# A minibinder on the strands and loops of a Bacillus DUF2691 protein

The surface covered by this binder, on a DUF2691 family protein from Bacillus, combined nonpolar strand residues with loops and short helices bearing many acidic side chains. The binder, a 94-residue miniprotein, met it chiefly with its first strand and second helix. All structures and binding outcomes here were predicted by computation, and none was measured.

Target sequence: MRFYVADDSGYINEMLSFIFEDMSKYDWIFADMVPHVYKGGVEVMDTIFEQEKFYILGEDLYSFLKEYKVLLIFGVVIAVEKGNEKILENIPEPPIITENREYWKDEYNLTLPGSVMEFGFFDTSILMFASDDNYNIEKFKSSFQNVVFYVEDEL

Starting binder: MKIKPKQIILPASTPFTPTKPELNLPEGYNDVSVEVEKEGDKKYINLYLEVTDEQIEEAIRENGSRRDGNLELAGVKKLFMREAKKYVKRELEK

Computed backbone of the complex, before any changes:
């Protein structure tokens, strides 16, 4: 199922906090990003987020978010089963979240076979969440106000 | 319309003398400017891209709907923000 919220701050530290307890149960893939990484209130430009797309262990992501604030103006964030790094090789060439009409259709499901959850950060205005796992769906829905099943035609 | 990416925040002591930004953007998207603001112990670098009403209407027409045209314009914004960051990194390396 796919869900949308208009409360996208863009900060991973805030928007993904609802799954921090489970973050290390998965590994994570980042793609199609416009990132800003901060430490001490200033931008840091020499982290893994400078890569165009990457795979990171859930425990490393969790540790990273304790030290850095990460803002995704745009980006696709995908949770996968641990050790399934090969999925990274199947991620299509950007753009994924912009200029991709299929990403915003109600029928659009998880982008990658074998993924568990998908987050679309769109211009700090809309957060997309997709999952087939009722446990994760209910956690998401209980963590945000005004969760909707579709995006208005005037995106 | 003026597209303003998230301002880049650096330590105030960071040397940065802006030059005319020349960004790798789609044809016609070339009205770019840069401003530097200093406040307290921080330096804020702001880049702007001006997008005309004609460019907006062209995007809508080419894509067949306002929604799809806005998705294309979001792609331009995304590319501009990436190119703006690259520009700042290059200027810092001088």
């Amino acid at each position: 199922m796919r869900f949308y919220v208009a409360d996208d701050s863009g900060y991973i530290n805030e928007m993904l906090s609802f799954i921090f307890e489970d973050m290390s149960k998965y590994d994570w893939i980042f793609a199609d990003m416009v990132p800003h990484v901060y430490k001490g209130g200033v931008e840091v430009m020499d982290t893994i987020f400078e890569q165009e797309k990457f795979y990171i262990l859930g425990e490393d992501l969790y540790s990273f978010l304790k030290e850095y604030k990460v803002l995704l103006i745009f980006g696709v964030v995908i949770a996968v089963e641990k050790g399934n790094e090969k999925i990274l090789e199947n991620i299509p060439e950007p753009p994924i979240i912009t200029e991709n009409r299929e990403y915003w259709k109600d029928e659009y499901n998880l982008t990658l076979p074998g993924s568990v959850m998908e987050f679309g950060f769109f211009d700090t205005s809309i957060l997309m969440f997709a999952s087939d796992d009722n446990y994760n769906i209910e956690k998401f829905k209980s963590s945000f106000q005004n969760v909707v099943f579709y995006v208005e035609d005037e995106l | 319309m003026k597209i303003k990416p998230k301002q880049i925040i650096l330590p105030a002591s960071t040397p940065f003398t802006p030059t005319k930004p020349e960004l790798n953007l789609p044809e016609g998207y070339n009205d770019v400017s840069v401003e530097v603001e200093k406040e307290g112990d921080k330096k804020y670098i702001n880049l702007y891209l001006e997008v005309t009403d004609e460019q907006i209407e062209e995007a809508i027409r080419e894509n067949g709907s306002r929604r799809d045209g806005n998705l294309e314009l979001a792609g331009v914004k995304k590319l501009f923000m990436r190119e703006a960051k690259k520009y700042v990194k290059r200027e810092l390396e001088k």

Each mutant was compared with the baseline, the best design up to that point.

## p.Leu71Arg and p.Arg82Lys

In the binder's second helix, Leu71 rested against target Trp104, Phe122 and Leu155. Arg82 touched target Val34, formed a salt bridge with Asp32 and hydrogen-bonded to the Met33 backbone. Judged by the prediction, the pair was a non-event for binding, and the baseline stood.

Arg71 lay against the like-charged target Arg101, while Lys82 kept Val34 and paired with Glu52. Binder Arg67 lost its hold on target Trp104. The contacts did not explain why these losses cost so little.

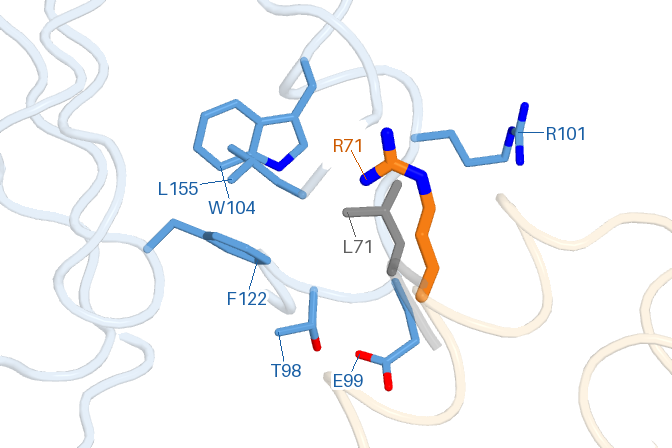
The p.Leu71Arg site near target Arg101, Trp104, Phe122 and Leu155, with the old side chain gray, the new one orange and target residues blue. The close-ups each come from a single predicted structure, whose polar contacts are dashed; the text follows the consensus of the predictions, so the two can differ.

## p.Lys6Leu and p.Lys42Phe

Lys6, in the binder's first strand, contacted target His36 and Leu71. Lys42, in its third strand, touched target Gly41 and hydrogen-bonded to its backbone. Once both substitutions were introduced, the design became a tighter predicted binder and the new baseline.

Leu6 kept His36, and Phe42 lay against target Gly41 and Val42. Binder Lys4, Ile8 and Ile9 gained contacts with target Thr124, Glu43 and Tyr38, respectively. Nonpolar side chains probably suited this edge because they are cheaper to shield from water than lysine, though neither substitution could be credited alone.

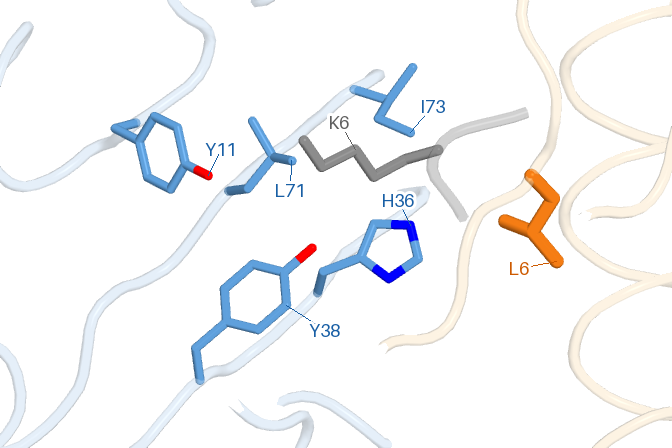
The p.Lys6Leu site with target Tyr11, His36, Tyr38, Leu71 and Ile73.

## p.Ser13Asp

Ser13 sat in a binder loop without lasting contact with the target. Following the substitution, the complex showed essentially unchanged predicted binding, and serine was retained. Aspartate also made no lasting contact, so its charge presumably stayed in solvent.

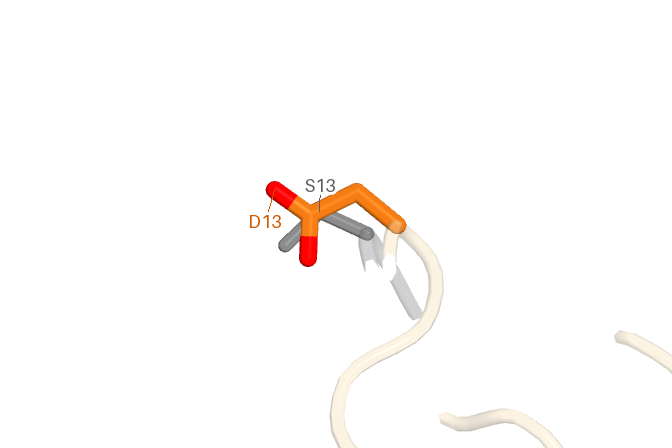
The p.Ser13Asp site, with no target residue near enough to be drawn.

## p.Arg66Lys

Arg66, in the binder's second helix, only grazed target Asp153. As a variant of the baseline, p.Arg66Lys was predicted to be about equally effective and was not adopted. Lysine kept the charge but found no regular partner, suggesting that the original contact had mattered little.

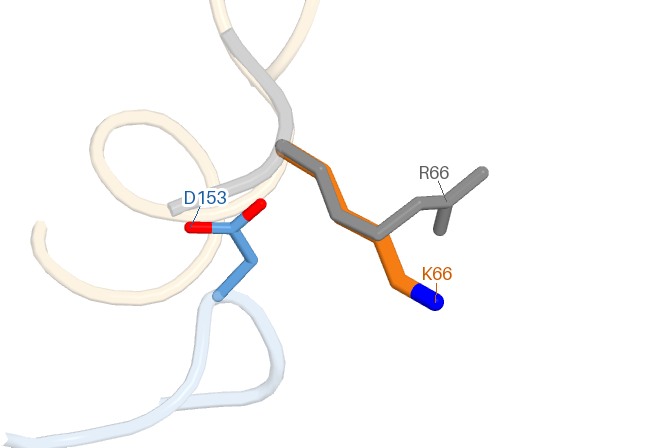
The p.Arg66Lys site beside target Asp153.

## p.Leu6Arg and p.Leu71Val

Binder Leu6 touched target His36, and binder Leu71 nestled among target Arg101, Trp104, Phe122 and Leu155. The prediction placed this mutant far below the baseline, and it was discarded.

Arg6 contacted target His36 and Leu71, as the original lysine had. Val71 touched only target Glu99. Valine is short and favors helices poorly, which may explain why it fared worse here than the long arginine had. The return of charge at position 6 could also have contributed.

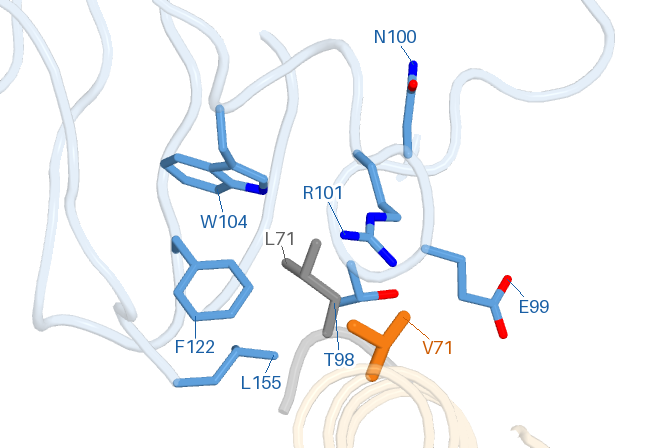
The p.Leu71Val site with target Glu99, Arg101, Trp104, Phe122 and Leu155.

## p.Arg67Leu

Binder Arg67 hydrogen-bonded to the backbone of target Trp104 and lay against that residue and Asp153. The model estimated that leucine left binding about the same, so arginine stayed.

Leu67 settled against target Arg101, Glu152 and Leu155. This packing may have offset the lost hydrogen bond, and a positive charge appeared unnecessary here.

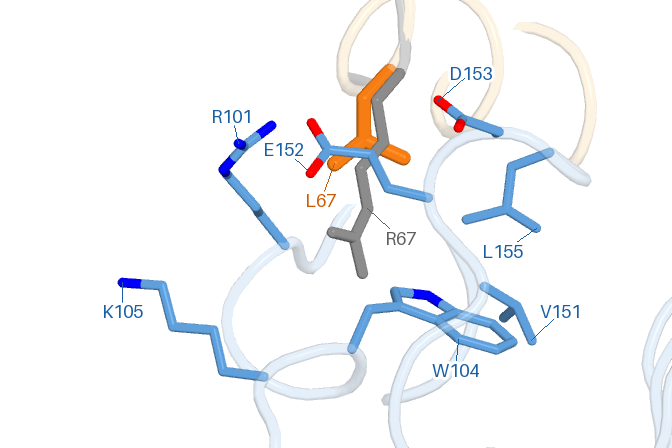
The p.Arg67Leu site with target Arg101, Trp104, Glu152, Asp153 and Leu155.

## p.Arg67Glu

This substitution reversed the charge of the same binder arginine, next to target Trp104 and Asp153. In the prediction it was a large loss for binding, and it was rejected.

The mutant could not be placed reliably on the target, so its contacts were unknown. Since neutral leucine had been tolerated, repulsion from target Glu152 and Asp153 was a likelier cause than the loss of arginine itself.

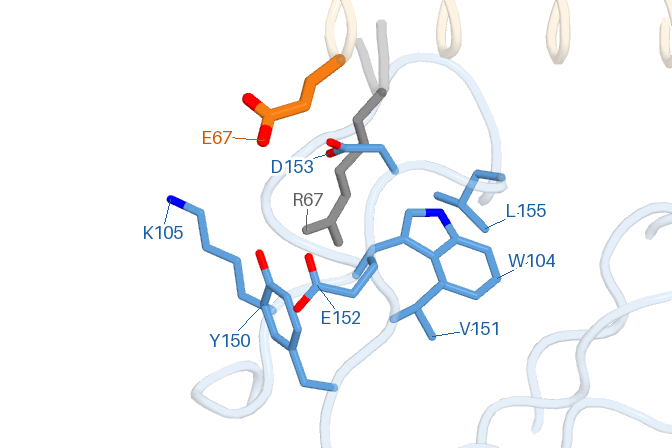
The p.Arg67Glu mutant laid onto the earlier design's pose, near target Trp104, Glu152 and Asp153.

## p.Ile8Ala

Ile8, in the binder's first strand, leaned on target Glu43. Once alanine was introduced, the design became a much weaker predicted binder, and isoleucine was kept.

Ala8 only brushed target Glu43 and Met45. Binder Lys85 lost its salt bridge to Glu43, and binder Lys4 its hydrogen bond to target Thr124. Isoleucine is bulky and favors strands, so it probably both filled this space and steadied the strand beside the target.

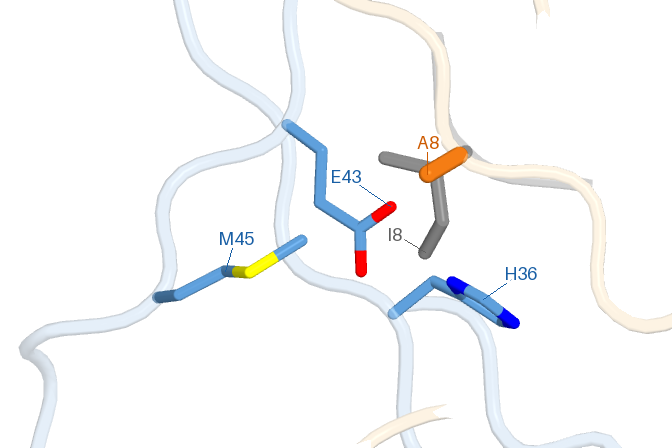
The p.Ile8Ala site with target His36, Glu43 and Met45.

## p.Glu72Ala and p.Lys89Tyr

In the binder's second helix, Glu72 scarcely reached target Glu99, while Lys89 touched Met45 and formed a salt bridge with Glu50. Following these substitutions, predicted binding was largely unchanged, and neither was carried forward.

Ala72 remained marginal. Tyr89 lay against Met45 and Glu50, and binder Leu92 also reached Met45, but binder Lys85 no longer paired with target Glu43. Added packing may have balanced the lost salt bridges.

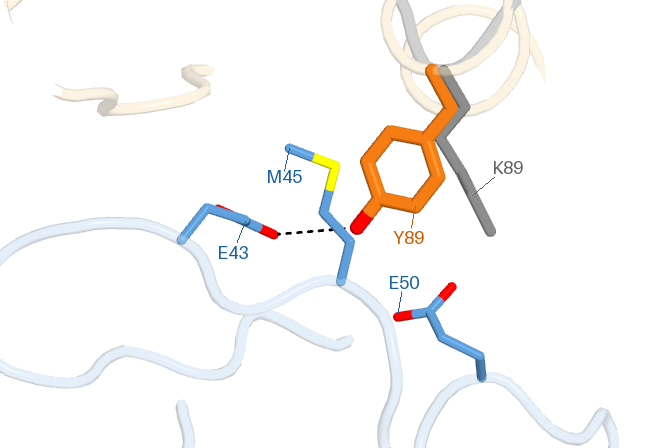
The p.Lys89Tyr site with target Glu43, Met45 and Glu50.

## p.Ala74Glu

Binder Ala74 fitted against target Phe74, Thr98 and Phe122. As a variant of the baseline, p.Ala74Glu was a far weaker predicted binder and was dropped.

No dependable bound arrangement emerged. A larger, charged side chain would probably have been crowded and deprived of water between the aromatic rings, with target Asp123 nearby to repel it.

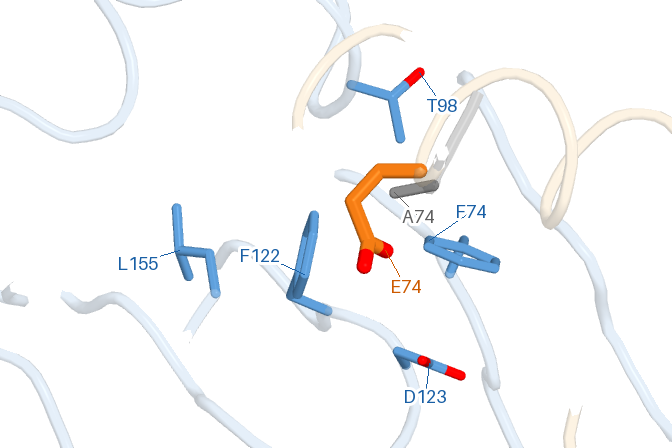
The p.Ala74Glu mutant laid onto the earlier design's pose, near target Phe74, Thr98, Phe122 and Asp123.

## p.Lys4Phe

Lys4, in the binder's first strand, hydrogen-bonded to target Thr124. The prediction placed p.Lys4Phe above the baseline, and this mutant became the new baseline.

Phe4 made no persistent target contact, and binder Ile9 lost touch with target Tyr38. The contacts therefore did not explain the gain, although an effect on the binder's own strand was possible.

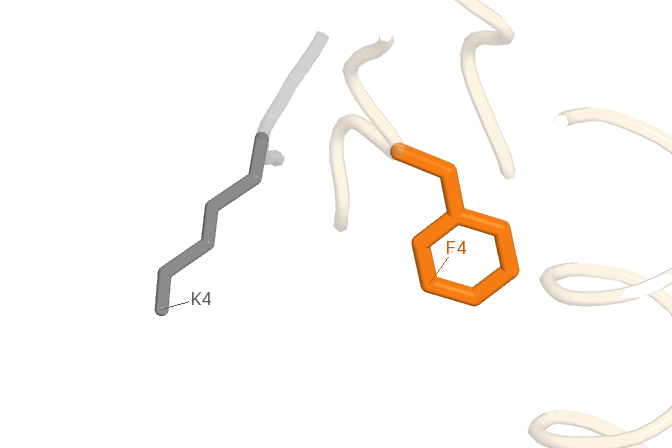
The p.Lys4Phe site, with the old binder laid onto the new pose and no target residue near enough to be drawn.

## p.Lys85Gln

Binder Lys85 hydrogen-bonded to the backbone of target Pro35 and formed salt bridges with Glu43 and Glu50. The model estimated that glutamine made no real difference to binding, and lysine remained.

Gln85 preserved the backbone hydrogen bond, while binder Ile8 and Leu92 gained contact with target Met45. The salt bridges seemed dispensable, perhaps because such pairs often gain little over their interactions with water.

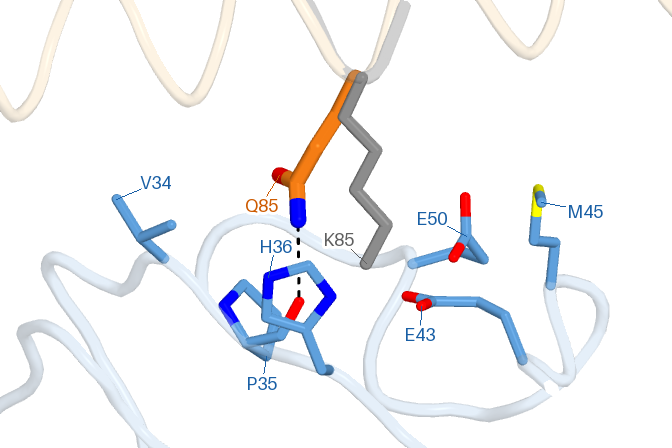
The p.Lys85Gln site with target Pro35, Glu43, Met45 and Glu50.

## p.Arg67His and p.Lys78Trp

In the current baseline, binder Arg67 bonded to the target Trp104 backbone, paired with Asp153 and touched Leu155. Binder Lys78 lay across target Val34 and Phe74, with a salt bridge to Asp32 and a hydrogen bond to Thr98. As predicted, the combined effect on binding was negligible, and the baseline was kept.

His67 retained only Leu155. Trp78 covered Asp32, Val34 and Phe74 and hydrogen-bonded to the Asp32 backbone, while binder Arg82 switched its salt bridge from target Asp32 to Glu52. The indole ring may have replaced the packing of lysine's hydrocarbon stem, though opposing effects of the two substitutions could not be excluded.

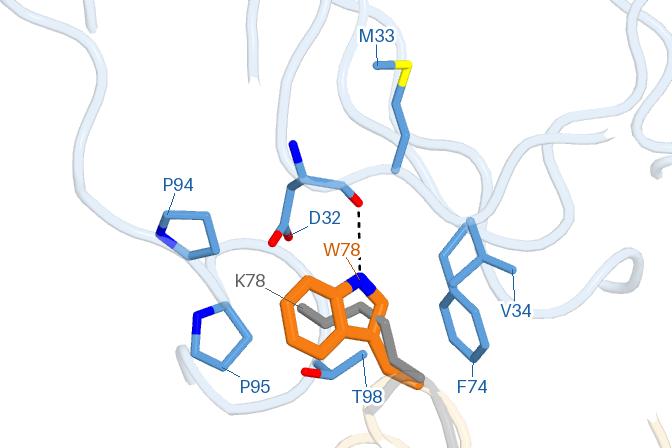
The p.Lys78Trp site with target Asp32, Val34, Phe74 and Thr98.

## p.Phe42Lys and p.Lys85Met

Binder Phe42 rested on target Val42, and binder Lys85 engaged target Pro35, Glu43 and Glu50. Once both were replaced, the design was predicted to be neither appreciably tighter nor weaker, and the baseline held.

Lys42 returned to target Gly41, while Met85 lay against Val34 and His36. Binder Leu6 lost His36, and binder Ile8 and Leu92 reached target Met45. Either Phe42 had contributed little to the earlier gain, or the new nonpolar contacts made up for its loss.

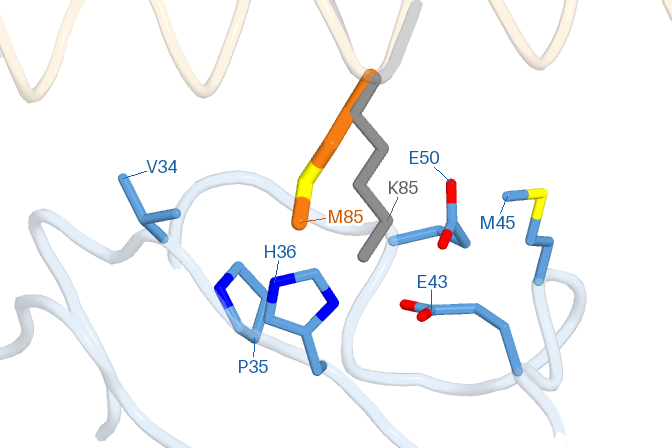
The p.Lys85Met site with target Val34, Pro35, His36, Glu43 and Glu50.

## p.Asp68Glu

Binder Asp68 lay against target Arg101 and formed a salt bridge with it. Following the substitution, the complex showed much the same predicted binding, so aspartate was retained. Glu68 made the same contacts, presumably because the flexible arginine could accommodate the extra methylene.

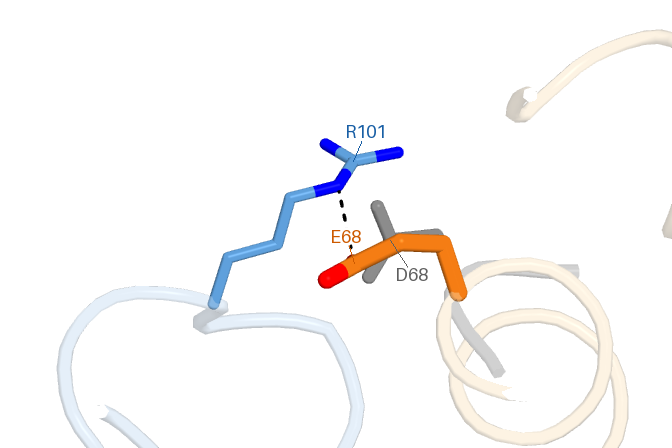
The p.Asp68Glu site beside target Arg101.

## The resulting design

The best design carried p.Lys4Phe, p.Lys6Leu and p.Lys42Phe. It was predicted to bind far better than the starting design, with a confidently modelled interface.

Final binder: MKIFPLQIILPASTPFTPTKPELNLPEGYNDVSVEVEKEGDFKYINLYLEVTDEQIEEAIRENGSRRDGNLELAGVKKLFMREAKKYVKRELEK

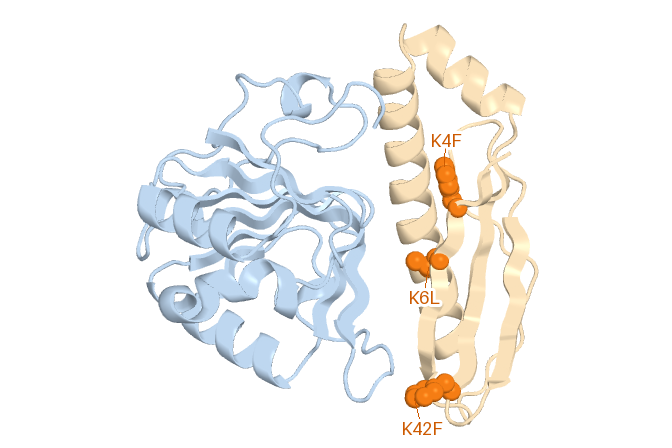
The whole final complex, with the target pale blue, the binder pale orange and side chains that differ from the start as orange spheres.

## What the predictions favored

Along the binder's first strand, the predictions favored bulky Ile8 against target Glu43, beside the backbone hydrogen bond from binder Ile9 to that residue. Both gains came from replacing strand lysines with nonpolar residues. Only Phe4 was tested alone, and it made no lasting contact. Leu6 by target His36 and Phe42 by target Val42 were favored as a pair.

In the second helix, the predictions favored a small, uncharged residue at position 74, facing target Phe74 and Phe122. More tentatively, they favored a side chain longer than valine at position 71, near target Trp104. Binder Met81 on target Val34 and Ile73 was never varied, and either acid served at position 68 opposite target Arg101.

The basic residues at binder positions 67, 78, 85 and 89 matched acidic target neighbors but accepted neutral replacements, some tested only in pairs. The changes to avoid were glutamate at 67 or 74, alanine at 8, and arginine at 6 combined with valine at 71.